Tuning a nanobody against dephospho-CoA kinase

An aspartate, perched in a short loop between a helix and a strand, lay at the heart of this site on dephospho-CoA kinase from Vibrio vulnificus. The complexes we will follow were all modelled, so both structures and binding outcomes are predictions, not measurements.

The target was: MALVIGLTGGIASGKTTVANLFQQHFAIDIVDADIVARQVVAPGSAGLAAIVDHFGADILTREGELDRGQLRQRIFAHAEEKQWLNALLHPMIRRKMIEDLAQVSSPYALLVVPLLVENQLQTLCDRVLVVDVEEKTQLQRTMDRDGVDEQQVRAILKAQASRHERLALADDVIKNESKDQDLLQQITDLHQKYLAMSKQNR

The starting nanobody was: EVQLVESGGGLVQAGGSLRLSCAASGFTFSFYKMGWYRQAPGKQRVVVASIFSNGITIYPDSVKGRFTISRDNAKNTVYLQMNSLKPEDTAVYYCAKKGLGPKGELHWGQGTQVTVSS

Predicted starting complex, target first:
């Protein structure tokens, strides 16, 4: 089983950029939690069948895909429905991630996980890498990217783990605060460390 | 086996300084985040400084500007420079190694007493 590096960071931290650089420069395989989450409810999946059985066929688009907007409306302010959905999906997502991690051919793998990591998902990681930026940077980047005001962004930040909480969990950190920070050099240094760790097999 | 041996604690007057050291052995020191924690009488053990292998540091507001953590990977040693000490800083100070990943357990030294008199 390959060494698993959990890659995470706050909104607008640049974790996707970091993941892509690992892949492009060092051919490191990526398992992305958001992609897996979509796959377990794709057309033909057991997850979608269970959701349709519970909520009815009105939860589908005309193309037979899960209507995520309607699903959000159905579980909004209904904690018991949200709990049911999470209890269904979390084990399916975990199994799919384990299966995908078993198929990696790189010396180690990146597991890209959302900032609000479920205990079950983060336990798949041997090491946690946090892409770090200050809250001010998250605010400015998100406002610029999405065209939303500061109050909307602060609501998102409040719903996520704090910077301090993320750094407390981290085994390694990449700073992505400014253009002057050499992102590729930090990634190169981490790559060499992770290769050394993967060869120790202990 | 992981061993962490703290030194440098003692009695000091308010406003004074102390430098703590922690000698580490039994693991590849340069792979691990290290930290200093403290436990005041009747209180929970809390972090006062952390340092990643690449030198990036984190401090809580209560000690920011007064405490400085550093490491020497060649000597397998982590340090805590404590300045402008206050009676509230009185505690047993522990060197800590974080185990890897979300399940990583902290390994502790035996601790060193720091007492700040008014």
């Amino acid at each position: 089983m390959a060494l698993v590096i959990g890659l995470t960071g706050g909104i607008a931290s640049g974790k996707t950029t970091v993941a892509n650089l690992f892949q492009q420069h060092f051919a490191i395989d990526i398992v992305d939690a958001d992609i897996v989450a979509r796959q377990v409810v794709a057309p033909g999946s057991a997850g979608l069948a269970a959701i349709v059985d519970h909520f009815g066929a009105d939860i589908l688009t005309r193309e037979g895909e899960l209507d995520r907007g309607q699903l959000r409306q159905r579980i909004f302010a209904h904690a018991e429905e949200k709990q049911w959905l999470n209890a269904l999906l979390h084990p399916m997502i975990r199994r799919k991630m384990i299966e995908d991690l078993a198929q990696v051919s790189s010396p180690y793998a990146l597991l890209v996980v959302p900032l609000l990591v479920e205990n079950q998902l983060q336990t798949l990681c041997d090491r946690v890498l946090v892409v770090d930026v200050e809250e001010k940077t998250q605010l400015q980047r998100t406002m610029d990217r999405d065209g939303v005001d500061e109050q909307q962004v602060r609501a998102i930040l409040k719903a996520q783990a704090s910077r301090h909480e993320r750094l407390a969990l981290a085994d390694d950190v990449i700073k992505n605060e400014s253009k002057d920070q050499d992102l590729l050099q930090q990634i190169t240094d981490l790559h060499q460390k992770y290769l050394a760790m993967s060869k120790q097999n202990r | 086996e992981v061993q962490l041996v703290e030194s440098g604690g003692g009695l000091v007057q308010a406003g004074g300084s102390l430098r703590l050291s922690c000698a580490a052995s039994g693991f590849t020191f340069s792979f691990y985040k290290m930290g200093w924690y403290r436990q005041a009488p009747g209180k929970q053990r809390v972090v006062v400084a952390s340092i990643f292998s690449n030198g990036i540091t984190i401090y809580p507001d209560s000690v920011k500007g007064r405490f400085t953590i550093s490491r020497d990977n060649a000597k397998n040693t982590v340090y805590l420079q404590m300045n402008s000490l206050k009676p509230e800083d009185t505690a047993v100070y522990y060197c800590a190694k974080k185990g890897l990943g979300p399940k990583g357990e902290l390994h502790w030294g035996q601790g060193t007493q720091v007492t700040v008199s008014s």

Numbering is sequential along each chain. Residues above 118, including that aspartate, Asp171, are the target's; lower numbers are the binder's unless I say otherwise. CDR1 met the target through Phe31 and Lys33, CDR2 through positions 52 to 58, and CDR3 through 98 to 103. Each mutant was made from the best design so far, the parent.

We begin with Lys33Arg, Ile56Val, Ile58Pro and Lys103Val, which, judged against the parent, greatly diminished predicted binding. Lys33 had hydrogen-bonded to the backbone of Leu167, Ala168 and Ala170, at a helix end, where exposed carbonyls suit an ammonium group. Ile56 had rested on Val173 and Lys175, Ile58 on Leu167, and Lys103 on Thr123. No reliable pose emerged, and no single mutation could be blamed.

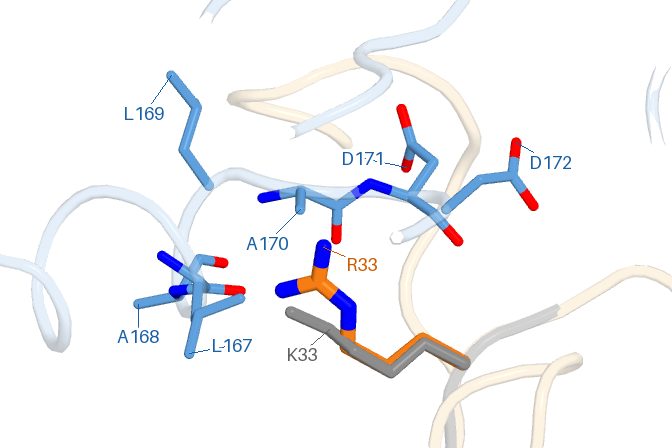
Lys33Arg is overlaid on the parent's pose near target Leu167 to Asp172, with the old side chain gray, the new one orange and the target blue. The close-ups each come from a single predicted structure, whose polar contacts are dashed; the description keeps to bonds found in a majority of the models.

The Ser30Tyr, Phe52Leu, Gly99His and Gly101Tyr mutant lost much of its predicted affinity. Ser30 and Gly99 had made little or no contact, but Phe52 had covered Leu167 and Ala170 through Val173, and the Gly101 backbone had hydrogen-bonded to Asp126 and Asp171. The mutant could not be placed with confidence.

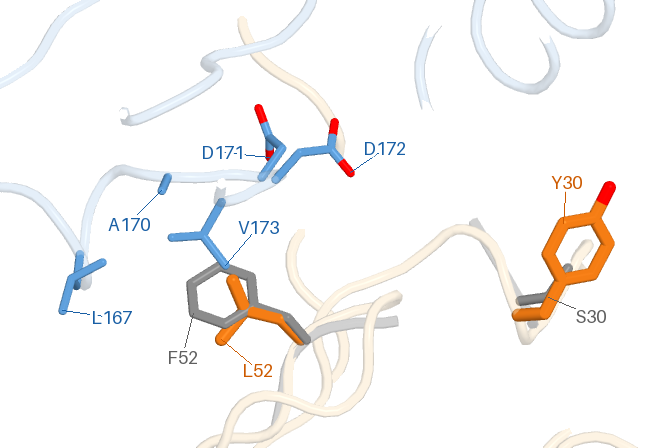
Phe52Leu and Ser30Tyr are overlaid on the parent's pose, with target Leu167, Asp171 and Val173.

For modelled binding, combining Ile56Val, Leu100Pro, Pro102Gly and Lys103Arg was beneficial. Val56 still lay against Val173 and Lys175. In CDR3, the packing of position 100 on Arg127, 102 on Gln122 and Val128, and 103 on Thr123 gave way to glancing contacts, while Phe52 left Leu167. These contacts did not explain the gain, though moving the proline may have improved the loop's shape. All four mutations were carried forward.

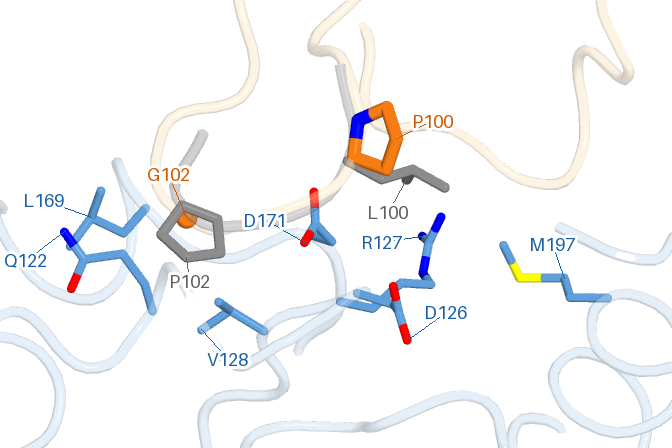
Leu100Pro and Pro102Gly appear with target Gln122, Arg127 and Val128.

The predicted verdict on Thr28Ala, Asn54Gly, Lys98Arg and Gly101Asn was sharply reduced binding. Thr28 had only brushed Gln200, whereas Asn54 had hydrogen-bonded to the Val173 backbone, Lys98 had formed a salt bridge with Asp171, and Gly101 had held Asp126 and Asp171. No dependable pose showed what replaced them.

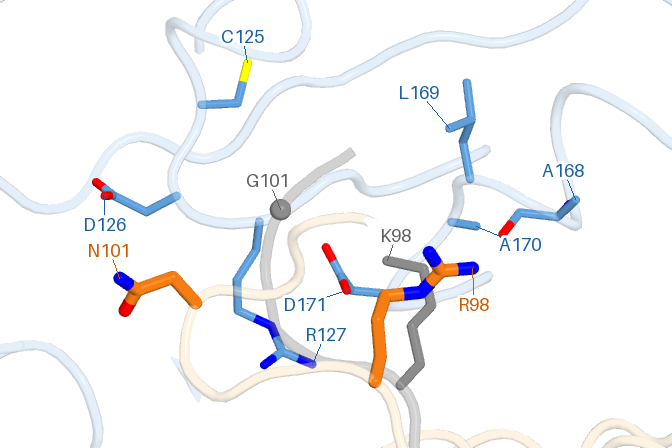
Gly101Asn and Lys98Arg are overlaid on the parent's pose near target Asp126 and Asp171.

For Pro100Tyr with Gly102Tyr, the prediction was a large loss of affinity. Two lightly touching residues became bulky rings. Tyr100 met the target's Leu3, Asp126, Met197 and Asn201, hydrogen-bonding to the Met197 backbone, and Tyr102 met the target's Ile98 and Leu124. These contacts came in a different pose, suggesting that the original arrangement could not house both rings.

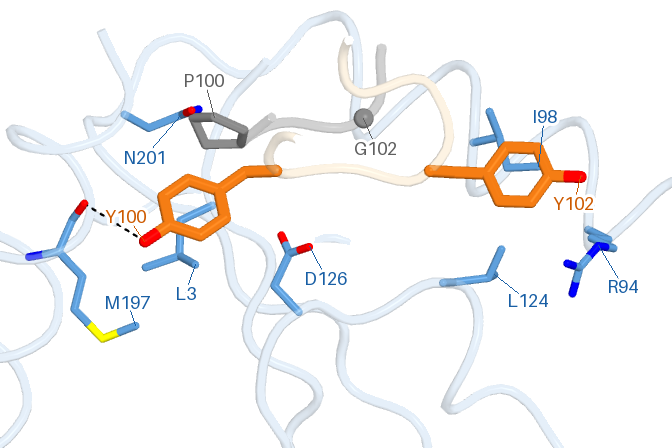
Pro100Tyr and Gly102Tyr appear with target Leu3, Ile98, Leu124 and Met197, the parent overlaid on the new pose.

Applied to the parent, Phe31Gln, Asn54Val, Gly101Lys and Gly102His strongly disfavored computed binding. Phe31 had lain against Lys193 and Met197, whose long side chains offer a ring a greasy surface. Asn54 and Gly101 had supplied hydrogen bonds, and Gly102 only light contact. The mutant found no convincing pose.

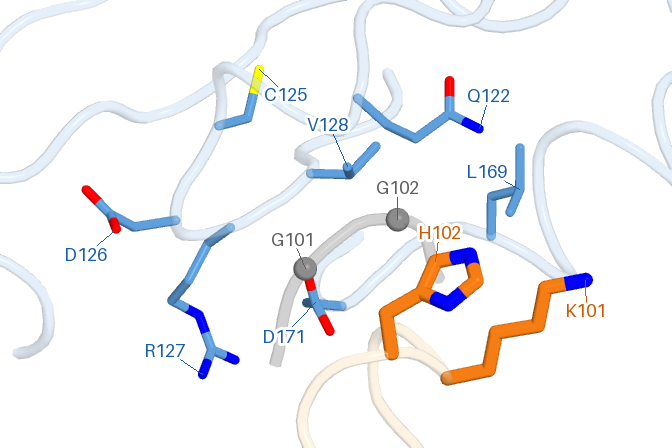
Gly101Lys and Gly102His are overlaid on the parent's pose near target Gln122, Asp126 and Asp171.

Judged against the parent, Gly99Ala improved predicted binding. Alanine, like glycine, only grazed Asp171, but the Phe31 backbone gained a hydrogen bond to Lys193, and Phe52 returned to Leu167. The methyl group perhaps steadied CDR3 and helped seat the other loops. Ala99 joined the parent.

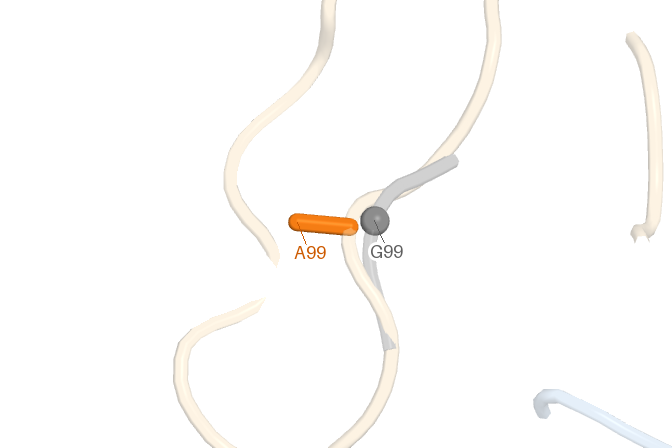
Gly99Ala is shown with no target residue close enough to draw.

The Phe52Asn, Ile58Thr, Gly101Gln and Gly102Leu mutant was predicted to lose affinity heavily. Polar side chains replaced the hydrophobic pair on Leu167, and larger residues replaced both glycines, including Gly102, whose backbone by now bonded to that of Gln122. Either change could have hurt, but there was no trustworthy pose to inspect.

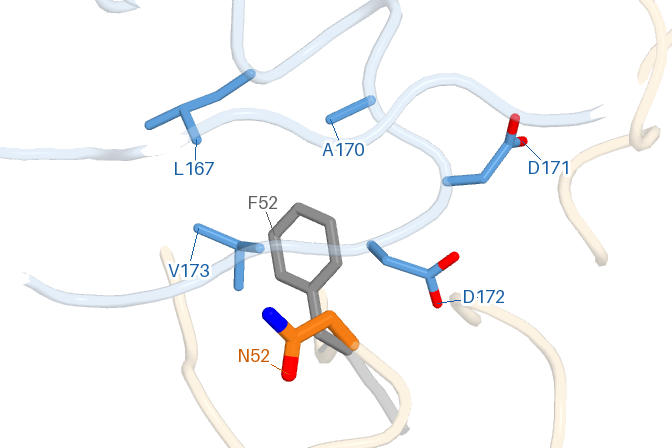
Phe52Asn is overlaid on the parent's pose near target Leu167 and Ala170 to Val173.

For predicted binding, Pro100Met alone was very harmful. Methionine pressed against Asp126 and Arg127, which proline had only skimmed, while Lys98 lost its packing against Leu169. Proline's restraint on the backbone was probably worth more than the added contact.

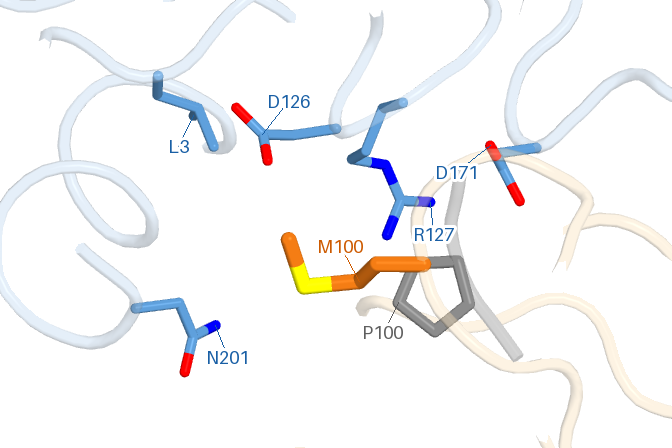
Pro100Met appears with target Asp126, Arg127 and Asp171.

The computed verdict on Lys98Tyr was essentially unchanged binding. Lysine had paired with Asp171 and both touched and hydrogen-bonded to Leu169; tyrosine made no lasting contact. The salt bridge seemed dispensable, perhaps because it barely repaid the cost of stripping water from the charges. The parent kept Lys98.

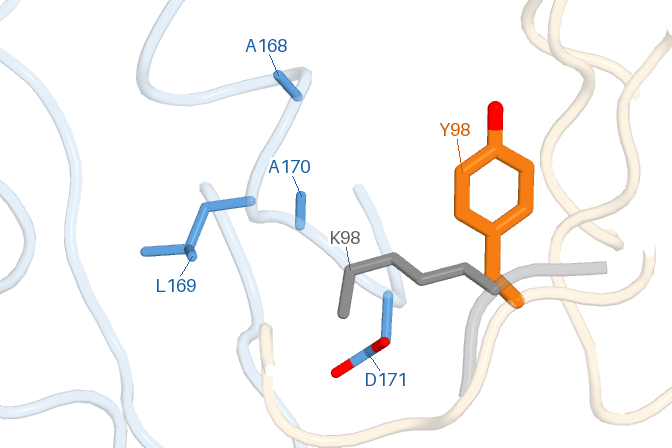
Lys98Tyr appears with target Ala168 to Asp171.

For Phe31Tyr, Phe52His, Pro100His and Gly101Tyr, the prediction was a steep fall in affinity. Tyr31 added Ala196 to its contacts, His52 bonded to the Leu167 backbone but covered less surface, and His100 gained hydrogen bonds to Gln122, Cys125 and Asp171. However, Tyr101 traded glycine's hydrogen bonds for packing, and Lys33 and Lys98 lost their bonds to Leu167 and Leu169, respectively. The new contacts apparently could not compensate.

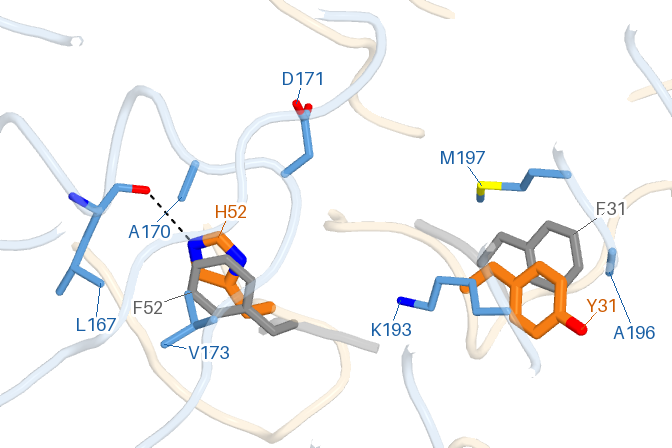
Phe31Tyr and Phe52His appear with target Leu167, Val173, Lys193 and Met197.

Applied to the parent, Lys33Phe with Ser53Tyr strongly disfavored modelled binding. Phenylalanine cannot donate lysine's hydrogen bonds to the helix end, and tyrosine is far bulkier than the serine that had bonded to Lys193. With the pose uncertain, either remained a suspect.

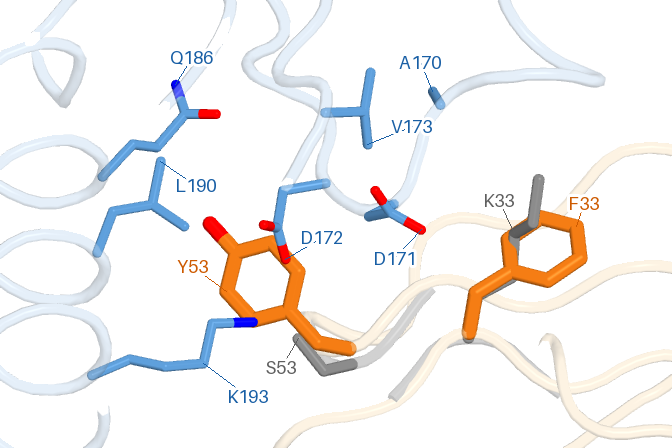
Ser53Tyr and Lys33Phe are overlaid on the parent's pose near target Ala170, Asp171 and Lys193.

Judged against the parent, Gly101Tyr alone greatly diminished predicted binding. The ring lay on Gln122 and Leu169, but glycine's backbone bonds to Asp126 and Asp171 vanished, as did the Lys98 salt bridge. A new salt bridge from Arg103 to Asp126 did not make up for it. This isolated position 101, suggesting that a side chain there kept the backbone from its partners.

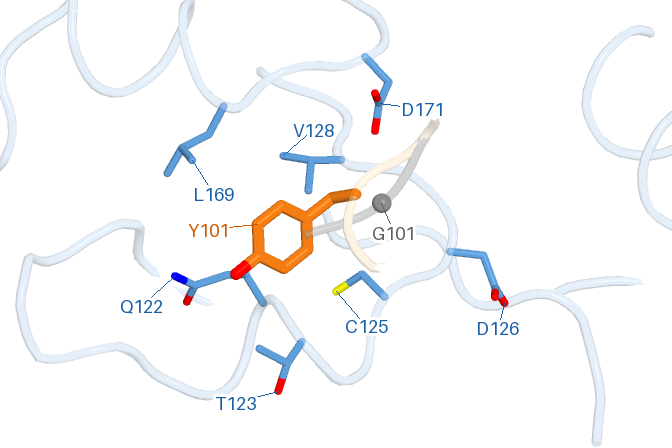
Gly101Tyr appears with target Gln122, Asp126, Leu169 and Asp171.

The Phe31Thr, Lys33Ile, Lys98Trp and Pro100Arg mutant lost a great deal of predicted affinity. It removed the ring on Lys193 and Met197, both lysines at the helix end, and the lightly touching proline. No credible pose remained to separate their effects.

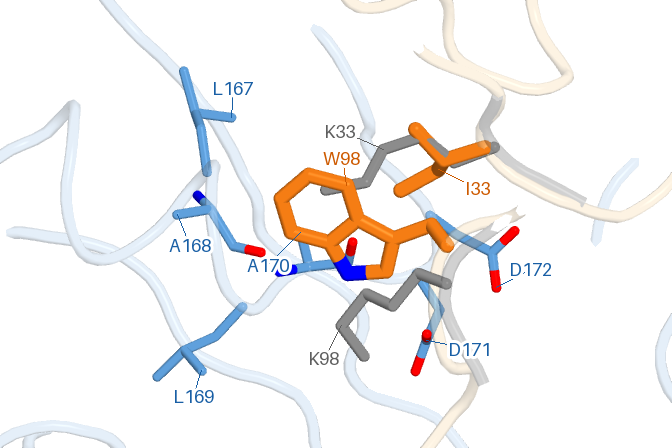
Lys98Trp and Lys33Ile are overlaid on the parent's pose near target Leu167 to Asp172.

For computed binding, Phe52Val with Asn54Arg was severely harmful. The pose was unresolved, but valine probably could not span phenylalanine's patch between Leu167 and Val173, and arginine may have been too long to reproduce asparagine's bond to the Val173 backbone.

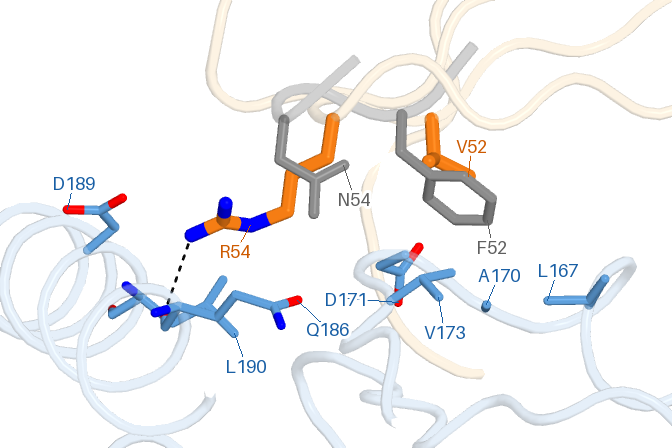
Phe52Val and Asn54Arg appear with target Leu167, Val173 and Asp189.

The predicted verdict on Ile58Val with Lys98Leu was improved binding. Valine kept the contact with Leu167, while leucine gave up lysine's hold on Leu169 and Asp171 and made no steady contact. Pro100 now settled against Leu169, Gly101 switched its backbone partner from Asp126 to Leu169, and Phe31 reached Ala196. CDR3 may have seated better, though neither mutation could take sole credit. Both were carried forward.

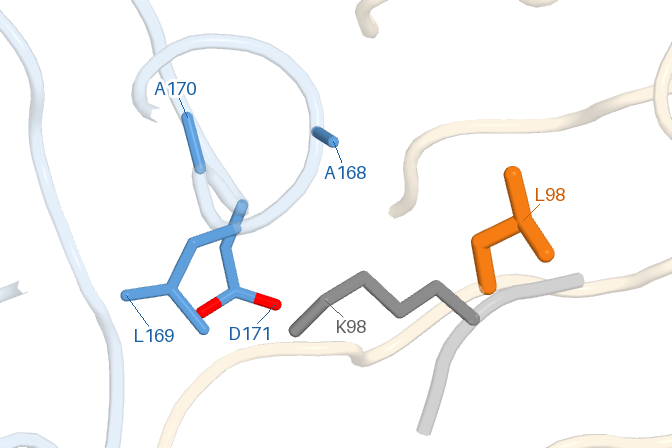
Lys98Leu appears with target Ala168 to Asp171.

For Tyr32Ala, the prediction was a loss of affinity. This CDR1 tyrosine had only brushed Arg127 and Met197, and alanine made no steady contact. Pro100 and Gly101 both let go of Leu169, so the ring may have been supporting CDR3. The parent kept Tyr32.

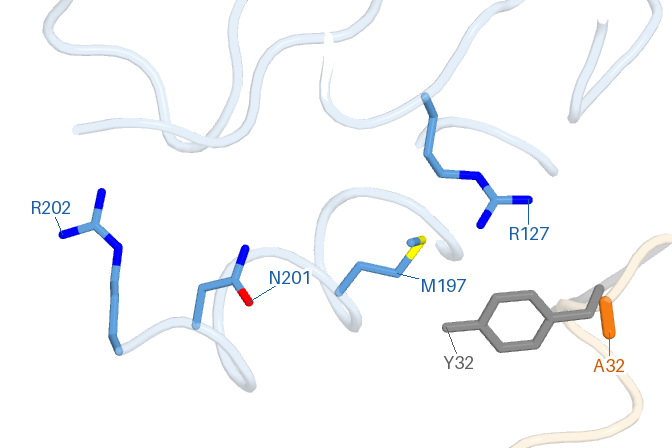
Tyr32Ala appears with target Arg127, Met197 and Asn201.

Applied to the parent, Ala99Pro disfavored predicted binding. Position 99 still grazed Asp171, but Pro100 and Gly101 again lost Leu169, even as Arg103 gained contacts with Thr123 and Cys125. Proline probably imposed a less suitable loop shape than alanine did.

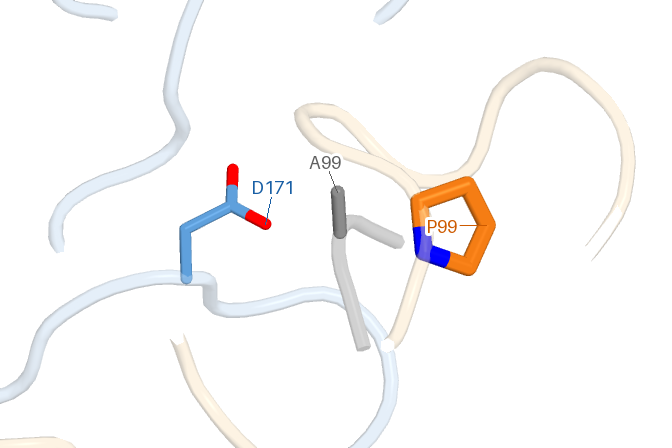
Ala99Pro appears with target Asp171.

The best design therefore carried Ile56Val, Ile58Val, Lys98Leu, Gly99Ala, Leu100Pro, Pro102Gly and Lys103Arg. It had a confidently modelled interface and was predicted to bind far better than the start.

Its sequence was: EVQLVESGGGLVQAGGSLRLSCAASGFTFSFYKMGWYRQAPGKQRVVVASIFSNGVTVYPDSVKGRFTISRDNAKNTVYLQMNSLKPEDTAVYYCAKLAPGGRGELHWGQGTQVTVSS

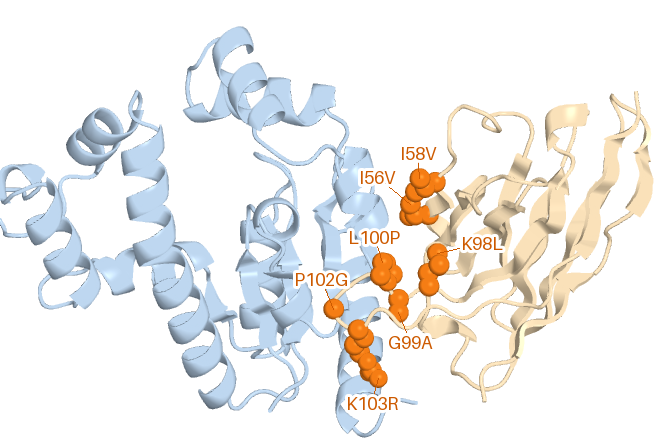
The final complex shows the target in pale blue and the binder in pale orange, with the changed side chains as orange spheres.

So what did this target want? The predictions favored a CDR3 that bound largely through its backbone: Gly101 bonding to Leu169 and Asp171, Gly102 to Gln122, and Pro100 resting on Leu169, apparently supported by Ala99 and Tyr32. Position 98 needed no charge.

Around that loop, the favored designs kept aromatic Phe31 on the Lys193 to Met197 helix, aromatic Phe52 across the Asp171 loop, Lys33 at the helix end, and small polar Ser53 and Asn54 on Lys193 and Val173, although these positions were only ever mutated in combination. Valines sufficed at 56 and 58. The predictions argued against a side chain at 101, replacing Pro100, putting proline at 99 or trimming Tyr32, and against adding bulk to the CDR3 tip merely to touch more of the target.